The target was a bacterial protein containing a DUF1330 domain, and the binder was a nanobody of 114 residues. The site was a largely hydrophobic patch on the target's helices, bordered by charged residues and a loop.

Target sequence: MSNEYEWATDPKWVQETMAGWDMSKPVGMLNLLKFRRYAKYASDTNELPCSGAEAYSRYAVLIKPMLDAIGAKVTHSEYLTMLGPPDEWDRAFIVRYEHASDLVNLTQNPDYHLVAPHRTAALADTRLVMMDFDDSGLF

Starting nanobody: QVQLQESGGGLVQAGGSLRLSCAASGSLSSVEAVGWYRQAPGKQREFVAISTSTIALYAGSVKGRFTISRDNAKNTVYLQMNSLEPEDTAVYYCNVIKGFKDYWGQGTQVTVSA

Folding the sequences together gives this model.
Amino acid sequence: MSNEYEWATDPKWVQETMAGWDMSKPVGMLNLLKFRRYAKYASDTNELPCSGAEAYSRYAVLIKPMLDAIGAKVTHSEYLTMLGPPDEWDRAFIVRYEHASDLVNLTQNPDYHLVAPHRTAALADTRLVMMDFDDSGLF
Amino acid sequence: QVQLQESGGGLVQAGGSLRLSCAASGSLSSVEAVGWYRQAPGKQREFVAISTSTIALYAGSVKGRFTISRDNAKNTVYLQMNSLEPEDTAVYYCNVIKGFKDYWGQGTQVTVSA
Repeated sequence: MSNEYEWATDPKWVQETMAGWDMSKPVGMLNLLKFRRYAKYASDTNELPCSGAEAYSRYAVLIKPMLDAIGAKVTHSEYLTMLGPPDEWDRAFIVRYEHASDLVNLTQNPDYHLVAPHRTAALADTRLVMMDFDDSGLF
Repeated sequence: QVQLQESGGGLVQAGGSLRLSCAASGSLSSVEAVGWYRQAPGKQREFVAISTSTIALYAGSVKGRFTISRDNAKNTVYLQMNSLEPEDTAVYYCNVIKGFKDYWGQGTQVTVSA
């Protein structure tokens, strides 16, 4: 079976979606994650079987130095509680990029495609919401 | 809890090679990743290499010249550095990620003369 969330890490799709954004300004990326019970790698993988959460950890360990190199910051929370529906998401966090171009460049980095399959294998469902930071607004 | 100690640094002429070693106090077979970072005087610590059980990634400036490896039986991480350049001069730090926490060594000085 194919991995339905490959679009989330596809450099071309990311570039096209962000075409209207000011590349010099900061952006936030809200991540909502639902892990698979068992990770779903391509049939020709060298990865050992694992849970979705474990596969996401493989991604996280490898992406961290790339995020650090561009100065991106992760807003971490140890707890997620939804006022409803219950159990819909396992993890939520925001990655702040100092420039929207940093996000685009990250997904176009040749090393990123070595790392991204772990994220795709990990997730049963996800939302990626791009946000600007507008200090002048009320909401 | 992991304690790390680097060795193998020193003075070398440009074009030369060094192999850095990093002895770990605990088993490396259970860690998420091992890595190397470096810090030149007056600069921020920068990424050099990271390895999991299945892949290794390198900073662009060292790709093709440096190789990270490990020997789990000896609980030792290595960095083979070939074709060294004066810009590689830095204190090199071993890094281990275990339980998604970073552990760092004390560093070893590498100096590359022109």

All structures and binding outcomes here were computed, and none was measured in an experiment. Residues are numbered sequentially along each chain, without an antibody numbering scheme.

In the starting model, the binder's Glu32, Ala33, Ile97 and Phe100 gathered around target Val61. Its CDR2 residues Thr52, Ile55 and Leu57 met target Leu62, while its Phe47 and Ile50 rested on target Pro65. Around this patch, binder Thr54 hydrogen-bonded to target Glu47, and binder Lys63 and Asp102 formed salt bridges with target Asp111 and Lys64, respectively. A script chose the edits, and each mutant was built from and compared with the best design so far, called the reference.

The first mutant, E32L, replaced a CDR1 glutamate that lay against target Val61. Following E32L, the complex showed greatly improved predicted binding, and this mutant became the reference. Leu32 kept the Val61 contact and also reached target Ser57 and Arg58, while binder Ile50 lost touch with target Pro65. Leucine probably covered this stretch of helix without the cost of burying a charge beside a valine.

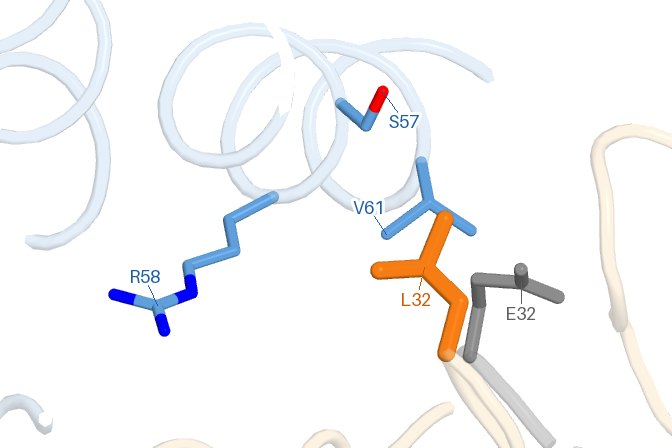
E32L beside target Ser57, Arg58 and Val61, with the old side chain in gray, the new one in orange and target residues in blue. These views use one predicted model apiece and draw its polar contacts as dashes; the discussion ignores those that don't recur across predictions.

I97Y put a tyrosine in place of a CDR3 isoleucine that also touched target Val61. According to the prediction, it made the binder worse at holding the target, so Ile97 stayed. Tyr97 still met Val61 and found no new partner. The contacts alone did not explain the loss.

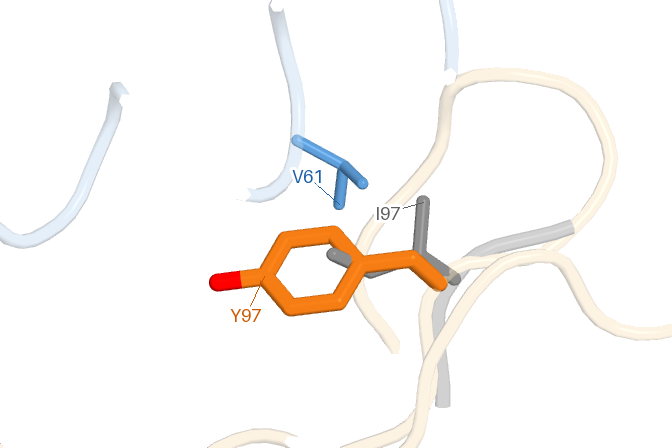
I97Y beside target Val61.

L32G removed the binder side chain that lay across target Ser57, Arg58 and Val61. The computed binding call was a large loss, and the leucine was kept. The mutant could not be placed reliably on the target. Glycine offered nothing to cover the helix with, and it may also have loosened CDR1.

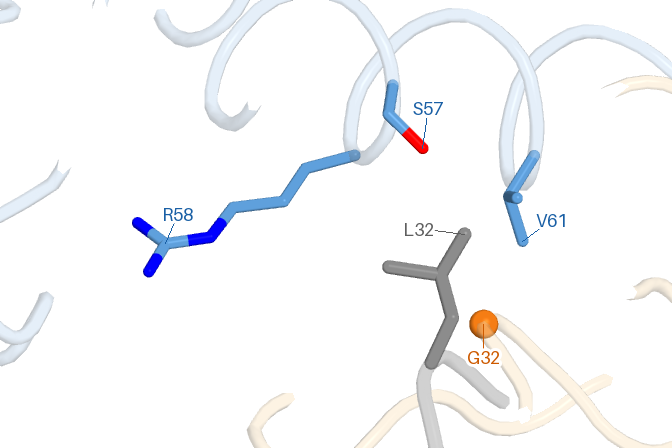
L32G with target Ser57, Arg58 and Val61.

T52K exchanged a small CDR2 threonine, in contact with target Leu62, for a long, positively charged lysine. Predicted binding worsened sharply, and the edit was dropped. No dependable pose emerged, but a plausible reading was that the space beside Leu62 was too tight for a larger side chain, with nearby target Arg58 perhaps disfavoring the charge as well.

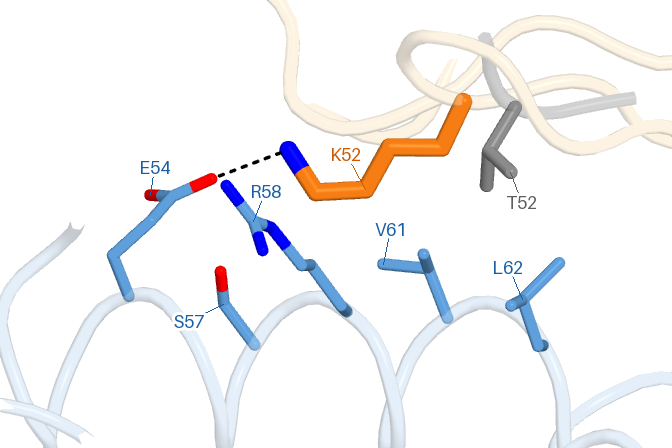
T52K among target Glu54, Ser57, Arg58, Val61 and Leu62.

S53R+I55V changed two CDR2 residues together. Ser53 had no stable partner on the target, whereas Ile55 sat against target Leu62 and Leu114. Scoring the pair suggested better binding in the model, and both edits entered the reference. Arg53 hydrogen-bonded to the backbone of target Asn46 and lay along target Leu48. The smaller Val55 kept both leucine contacts, and binder Leu57 gained one with target Met66. The benefit could have come from reaching the loop, from an easier fit against the helices, or from both.

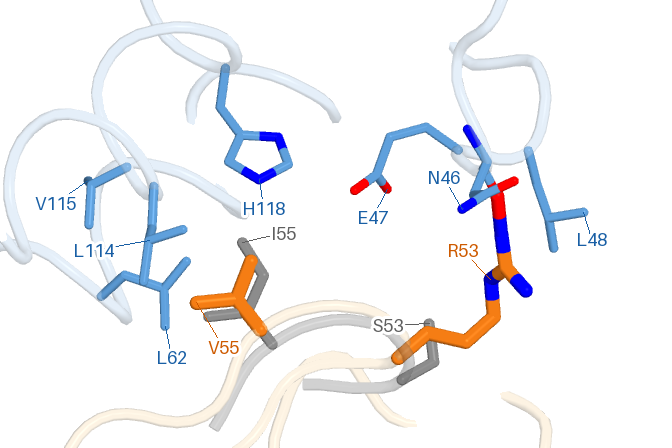
S53R+I55V with target Asn46, Glu47, Leu48, Leu62, Leu114, Val115 and His118.

F100L replaced a CDR3 phenylalanine that by now only grazed target Ser57. Following this edit, the complex showed essentially unchanged predicted binding, and the reference kept Phe100. Leucine brushed the same serine just as lightly, suggesting that the aromatic ring contributed little at this edge of the interface.

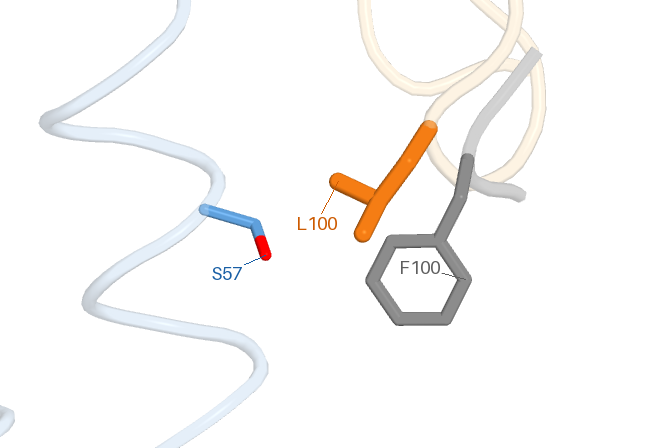
F100L near target Ser57.

R53Q swapped out the binder arginine that reached the backbone of target Asn46 and touched Leu48. According to the prediction, it left the binder about as good at holding the target, and Arg53 stayed. Gln53 made no lasting contact, and binder Leu57 lost target Met66. Those interactions therefore seemed dispensable. This hinted that I55V had mattered in the earlier pair, although that edit was never tested alone.

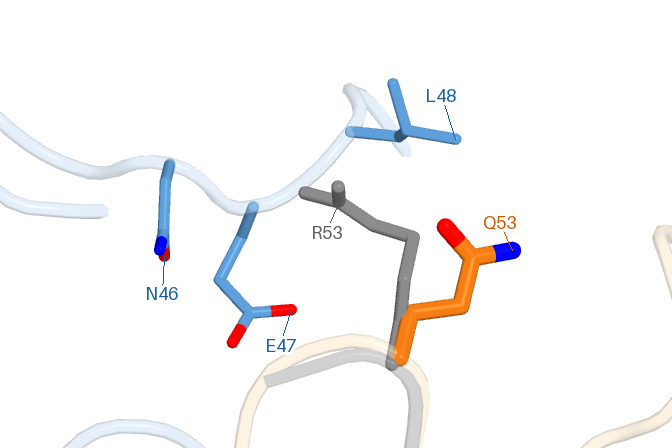
R53Q beside target Asn46, Glu47 and Leu48.

L57Y introduced a tyrosine where the binder's leucine nestled against target Leu62, Met66 and Asp111. The predicted binding call was a heavy loss, leaving the reference as it was. The model found no trustworthy arrangement for the complex. A long, rigid ring was probably a poor match for a spot that had accommodated a branched aliphatic side chain.

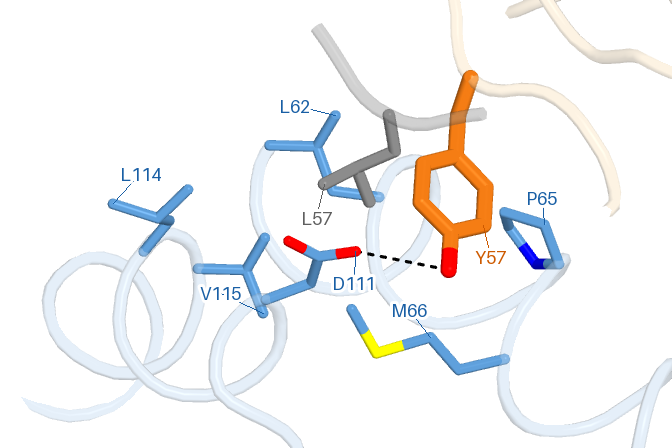
L57Y with target Leu62, Pro65, Met66, Asp111, Leu114 and Val115.

V55A trimmed the binder valine that touched target Leu62 and Leu114. Modelled binding with V55A worsened, so the valine remained. Ala55 had no consistent contact with the target. Going from isoleucine to valine had preserved the packing here, but alanine's lone methyl group was apparently too short to bridge the leucines.

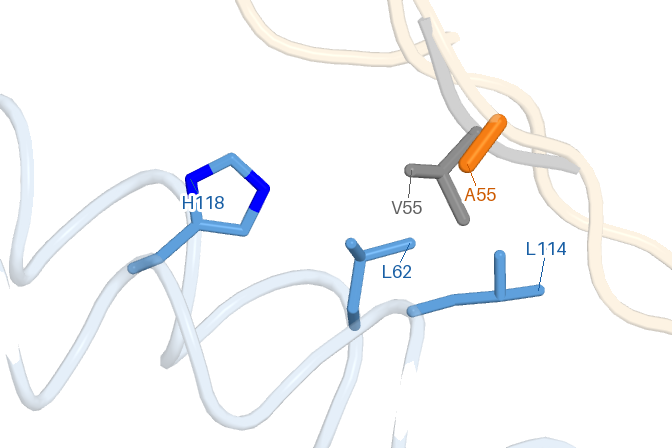
V55A near target Leu62, Leu114 and His118.

R53V+L57F altered both the binder arginine at target Asn46 and Leu48 and the binder leucine at target Leu62, Met66 and Asp111. Scoring this mutant suggested far poorer predicted binding, and neither edit was kept. Its pose was too uncertain for contacts to be read. Phe57 was the likelier cause, since position 53 had tolerated glutamine and position 57 had fared badly with a ring, but the pair could not settle that.

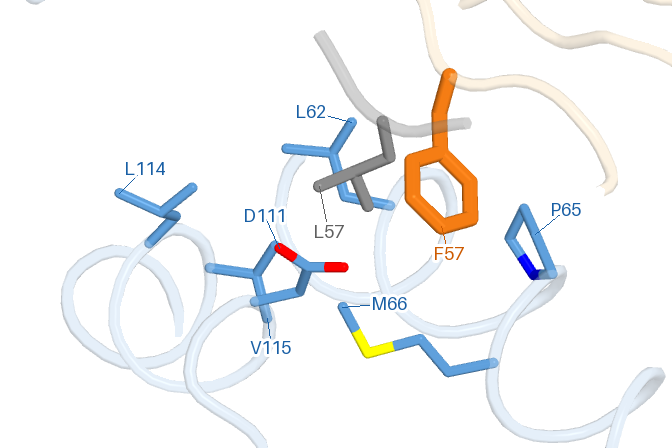
The L57F edit with target Leu62, Pro65, Met66, Asp111, Leu114 and Val115.

T52I gave the binder an isoleucine in place of the threonine against target Leu62, keeping the branched shape while removing the hydroxyl. Following T52I, the complex showed severely impaired binding in the prediction, and Thr52 stayed. No reliable pose was found. Both a charged and a hydrophobic replacement had now done badly, which suggested that threonine's small size, or perhaps its hydroxyl, mattered more than a greasier match to Leu62.

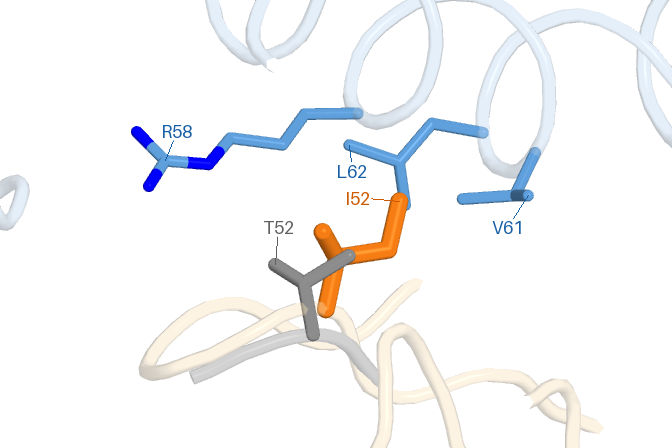
T52I laid onto the reference pose, with target Arg58, Val61 and Leu62.

I50F enlarged a CDR2 isoleucine that, in the current reference, leaned on target Val61. According to the prediction, it made the binder much worse at holding the target, and it was discarded. The model could not dock this mutant with any certainty. The ring may have crowded the helix and kept neighboring binder residues from settling against it.

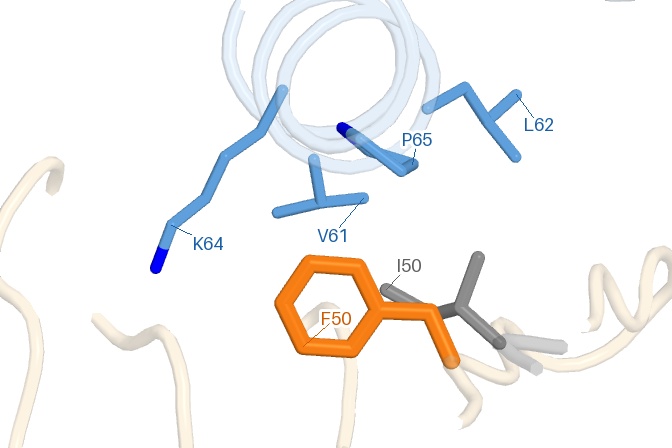
I50F beside target Val61, Leu62, Lys64 and Pro65.

R53T+V55W put threonine in place of the binder arginine at target Asn46 and Leu48, and tryptophan in place of the valine at target Leu62 and Leu114. The computed binding call was a large loss, and the reference stood. There was no well-defined pose to inspect. Tryptophan could easily have overfilled the space that valine occupied, though a contribution from Thr53 could not be excluded.

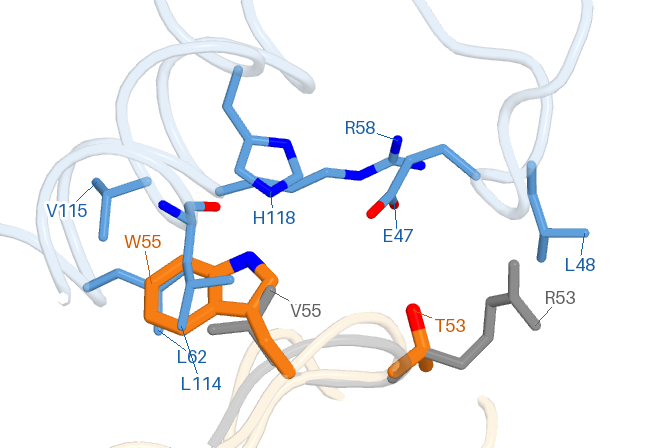
R53T+V55W laid onto the reference pose, with target Glu47, Leu48, Arg58, Leu62, Leu114, Val115 and His118.

L32D placed a short acidic side chain where the binder's leucine covered target Ser57, Arg58 and Val61. Predicted binding with L32D worsened, and Leu32 was retained. Asp32 formed no persistent contact, even with the positive Arg58 nearby. Binder Ala33 and Ile50 also lost target Val61, while binder Phe100 gained it. The aspartate probably preferred water to this surface, and the packing around it appeared to shift as a result.

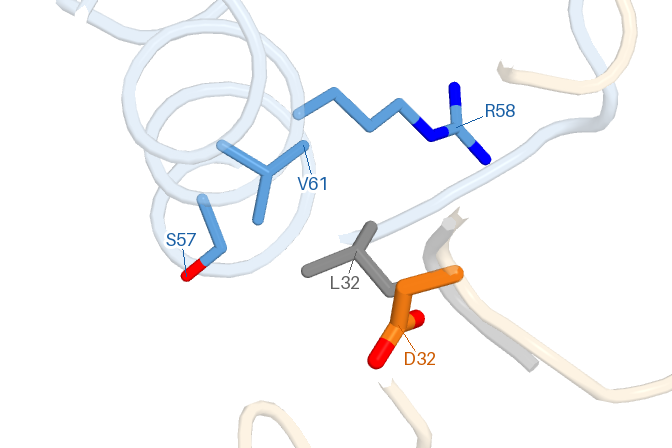
L32D beside target Ser57, Arg58 and Val61.

L57N exchanged the binder leucine at target Leu62, Met66 and Asp111 for a polar residue of similar size. Scoring L57N suggested much poorer binding in the model, so it was set aside. The complex had no convincing pose. Excess bulk was an unlikely explanation this time, and together with the tyrosine result, the mutant implied that the position needed both leucine's shape and its hydrophobicity.

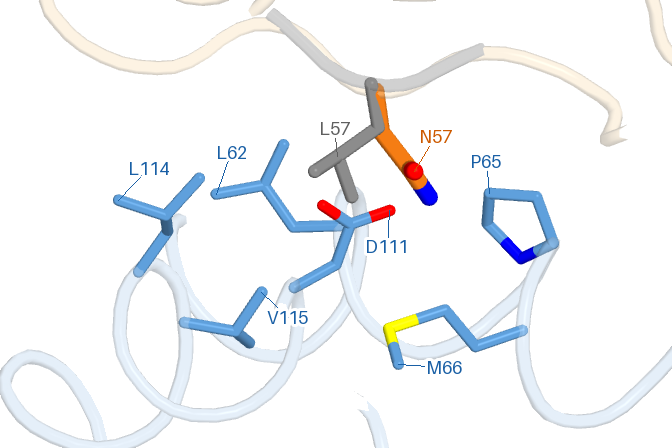
L57N laid onto the reference pose, with target Leu62, Pro65, Met66, Asp111, Leu114 and Val115.

V55I+L57F enlarged two binder residues that shared target Leu62, with Val55 also touching target Leu114 and Leu57 also touching target Met66 and Asp111. Following these edits, the complex showed greatly impaired predicted binding, and neither was carried forward. The binder's placement was again uncertain. Ile55 had been compatible with a defined pose in earlier designs, so suspicion fell mainly on Phe57, although it was never tried by itself.

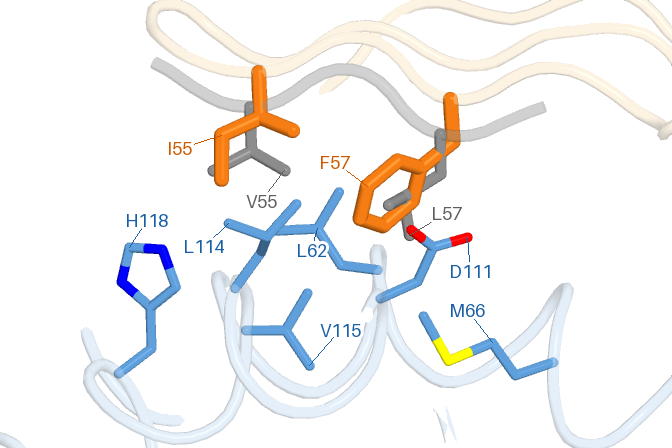
V55I+L57F with target Leu62, Met66, Asp111, Leu114, Val115 and His118.

I50L replaced the binder isoleucine on target Val61 with its isomer, leucine. According to the prediction, this made the binder worse at holding the target, and Ile50 stayed. Leu50 touched target Leu62 instead of Val61. With size and hydrophobicity almost unchanged, the position of the branch seemed to decide how well the side chain fitted.

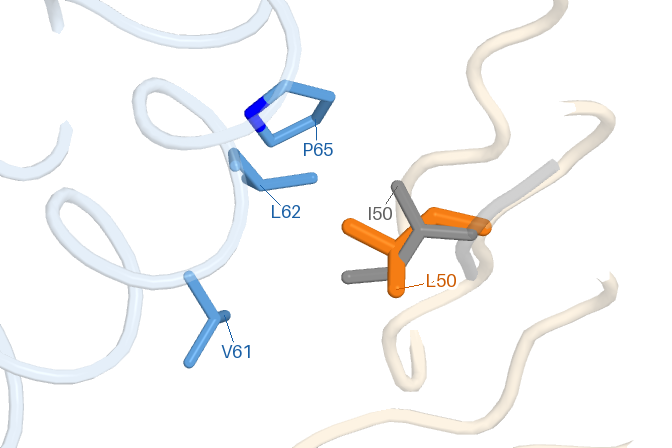
I50L beside target Val61, Leu62 and Pro65.

The best design overall was E32L+S53R+I55V. It was predicted to bind far better than the starting nanobody, and its interface was modelled with confidence.

Final nanobody: QVQLQESGGGLVQAGGSLRLSCAASGSLSSVLAVGWYRQAPGKQREFVAISTRTVALYAGSVKGRFTISRDNAKNTVYLQMNSLEPEDTAVYYCNVIKGFKDYWGQGTQVTVSA

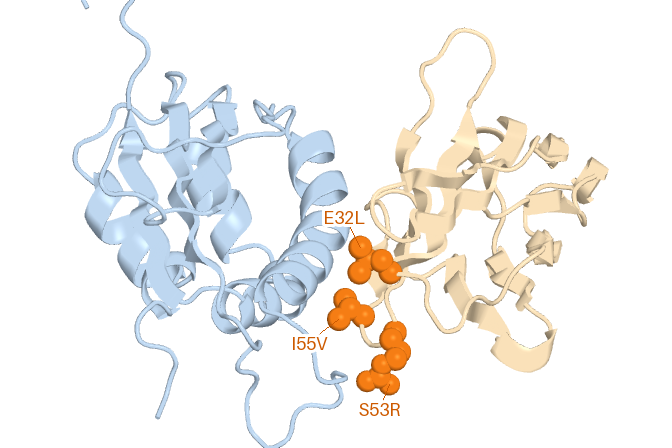
The final complex, with the target in pale blue, the binder in pale orange and the side chains that differ from the start as orange spheres.

Taken together, the predictions favored a binder that covered target Val61 and Leu62 with closely fitting, mostly aliphatic side chains. Around Val61, that meant leucine at binder position 32 and isoleucine at 50 and 97, alongside Ala33. Around Leu62, it meant a small threonine at binder position 52, a valine at 55 reaching target Leu114, and a leucine at 57. The final model also kept binder Phe47 on target Pro65, the hydrogen bond from binder Thr54 to target Glu47, and the salt bridge from binder Lys63 to target Asp111, though no edit tested them. Binder positions 53 and 100 were more forgiving, accepting glutamine and leucine, respectively.

The predictions disfavored glycine or an acid at binder position 32, alanine at 55, asparagine at 57, larger residues at 52 and even a shifted branch at 50. Every mutant that brought an aromatic ring to position 50, 55, 57 or 97 also lost predicted binding, alone or with a second edit. On this hydrophobic patch, the favored side chains were just large enough to reach the target and shaped to fit it.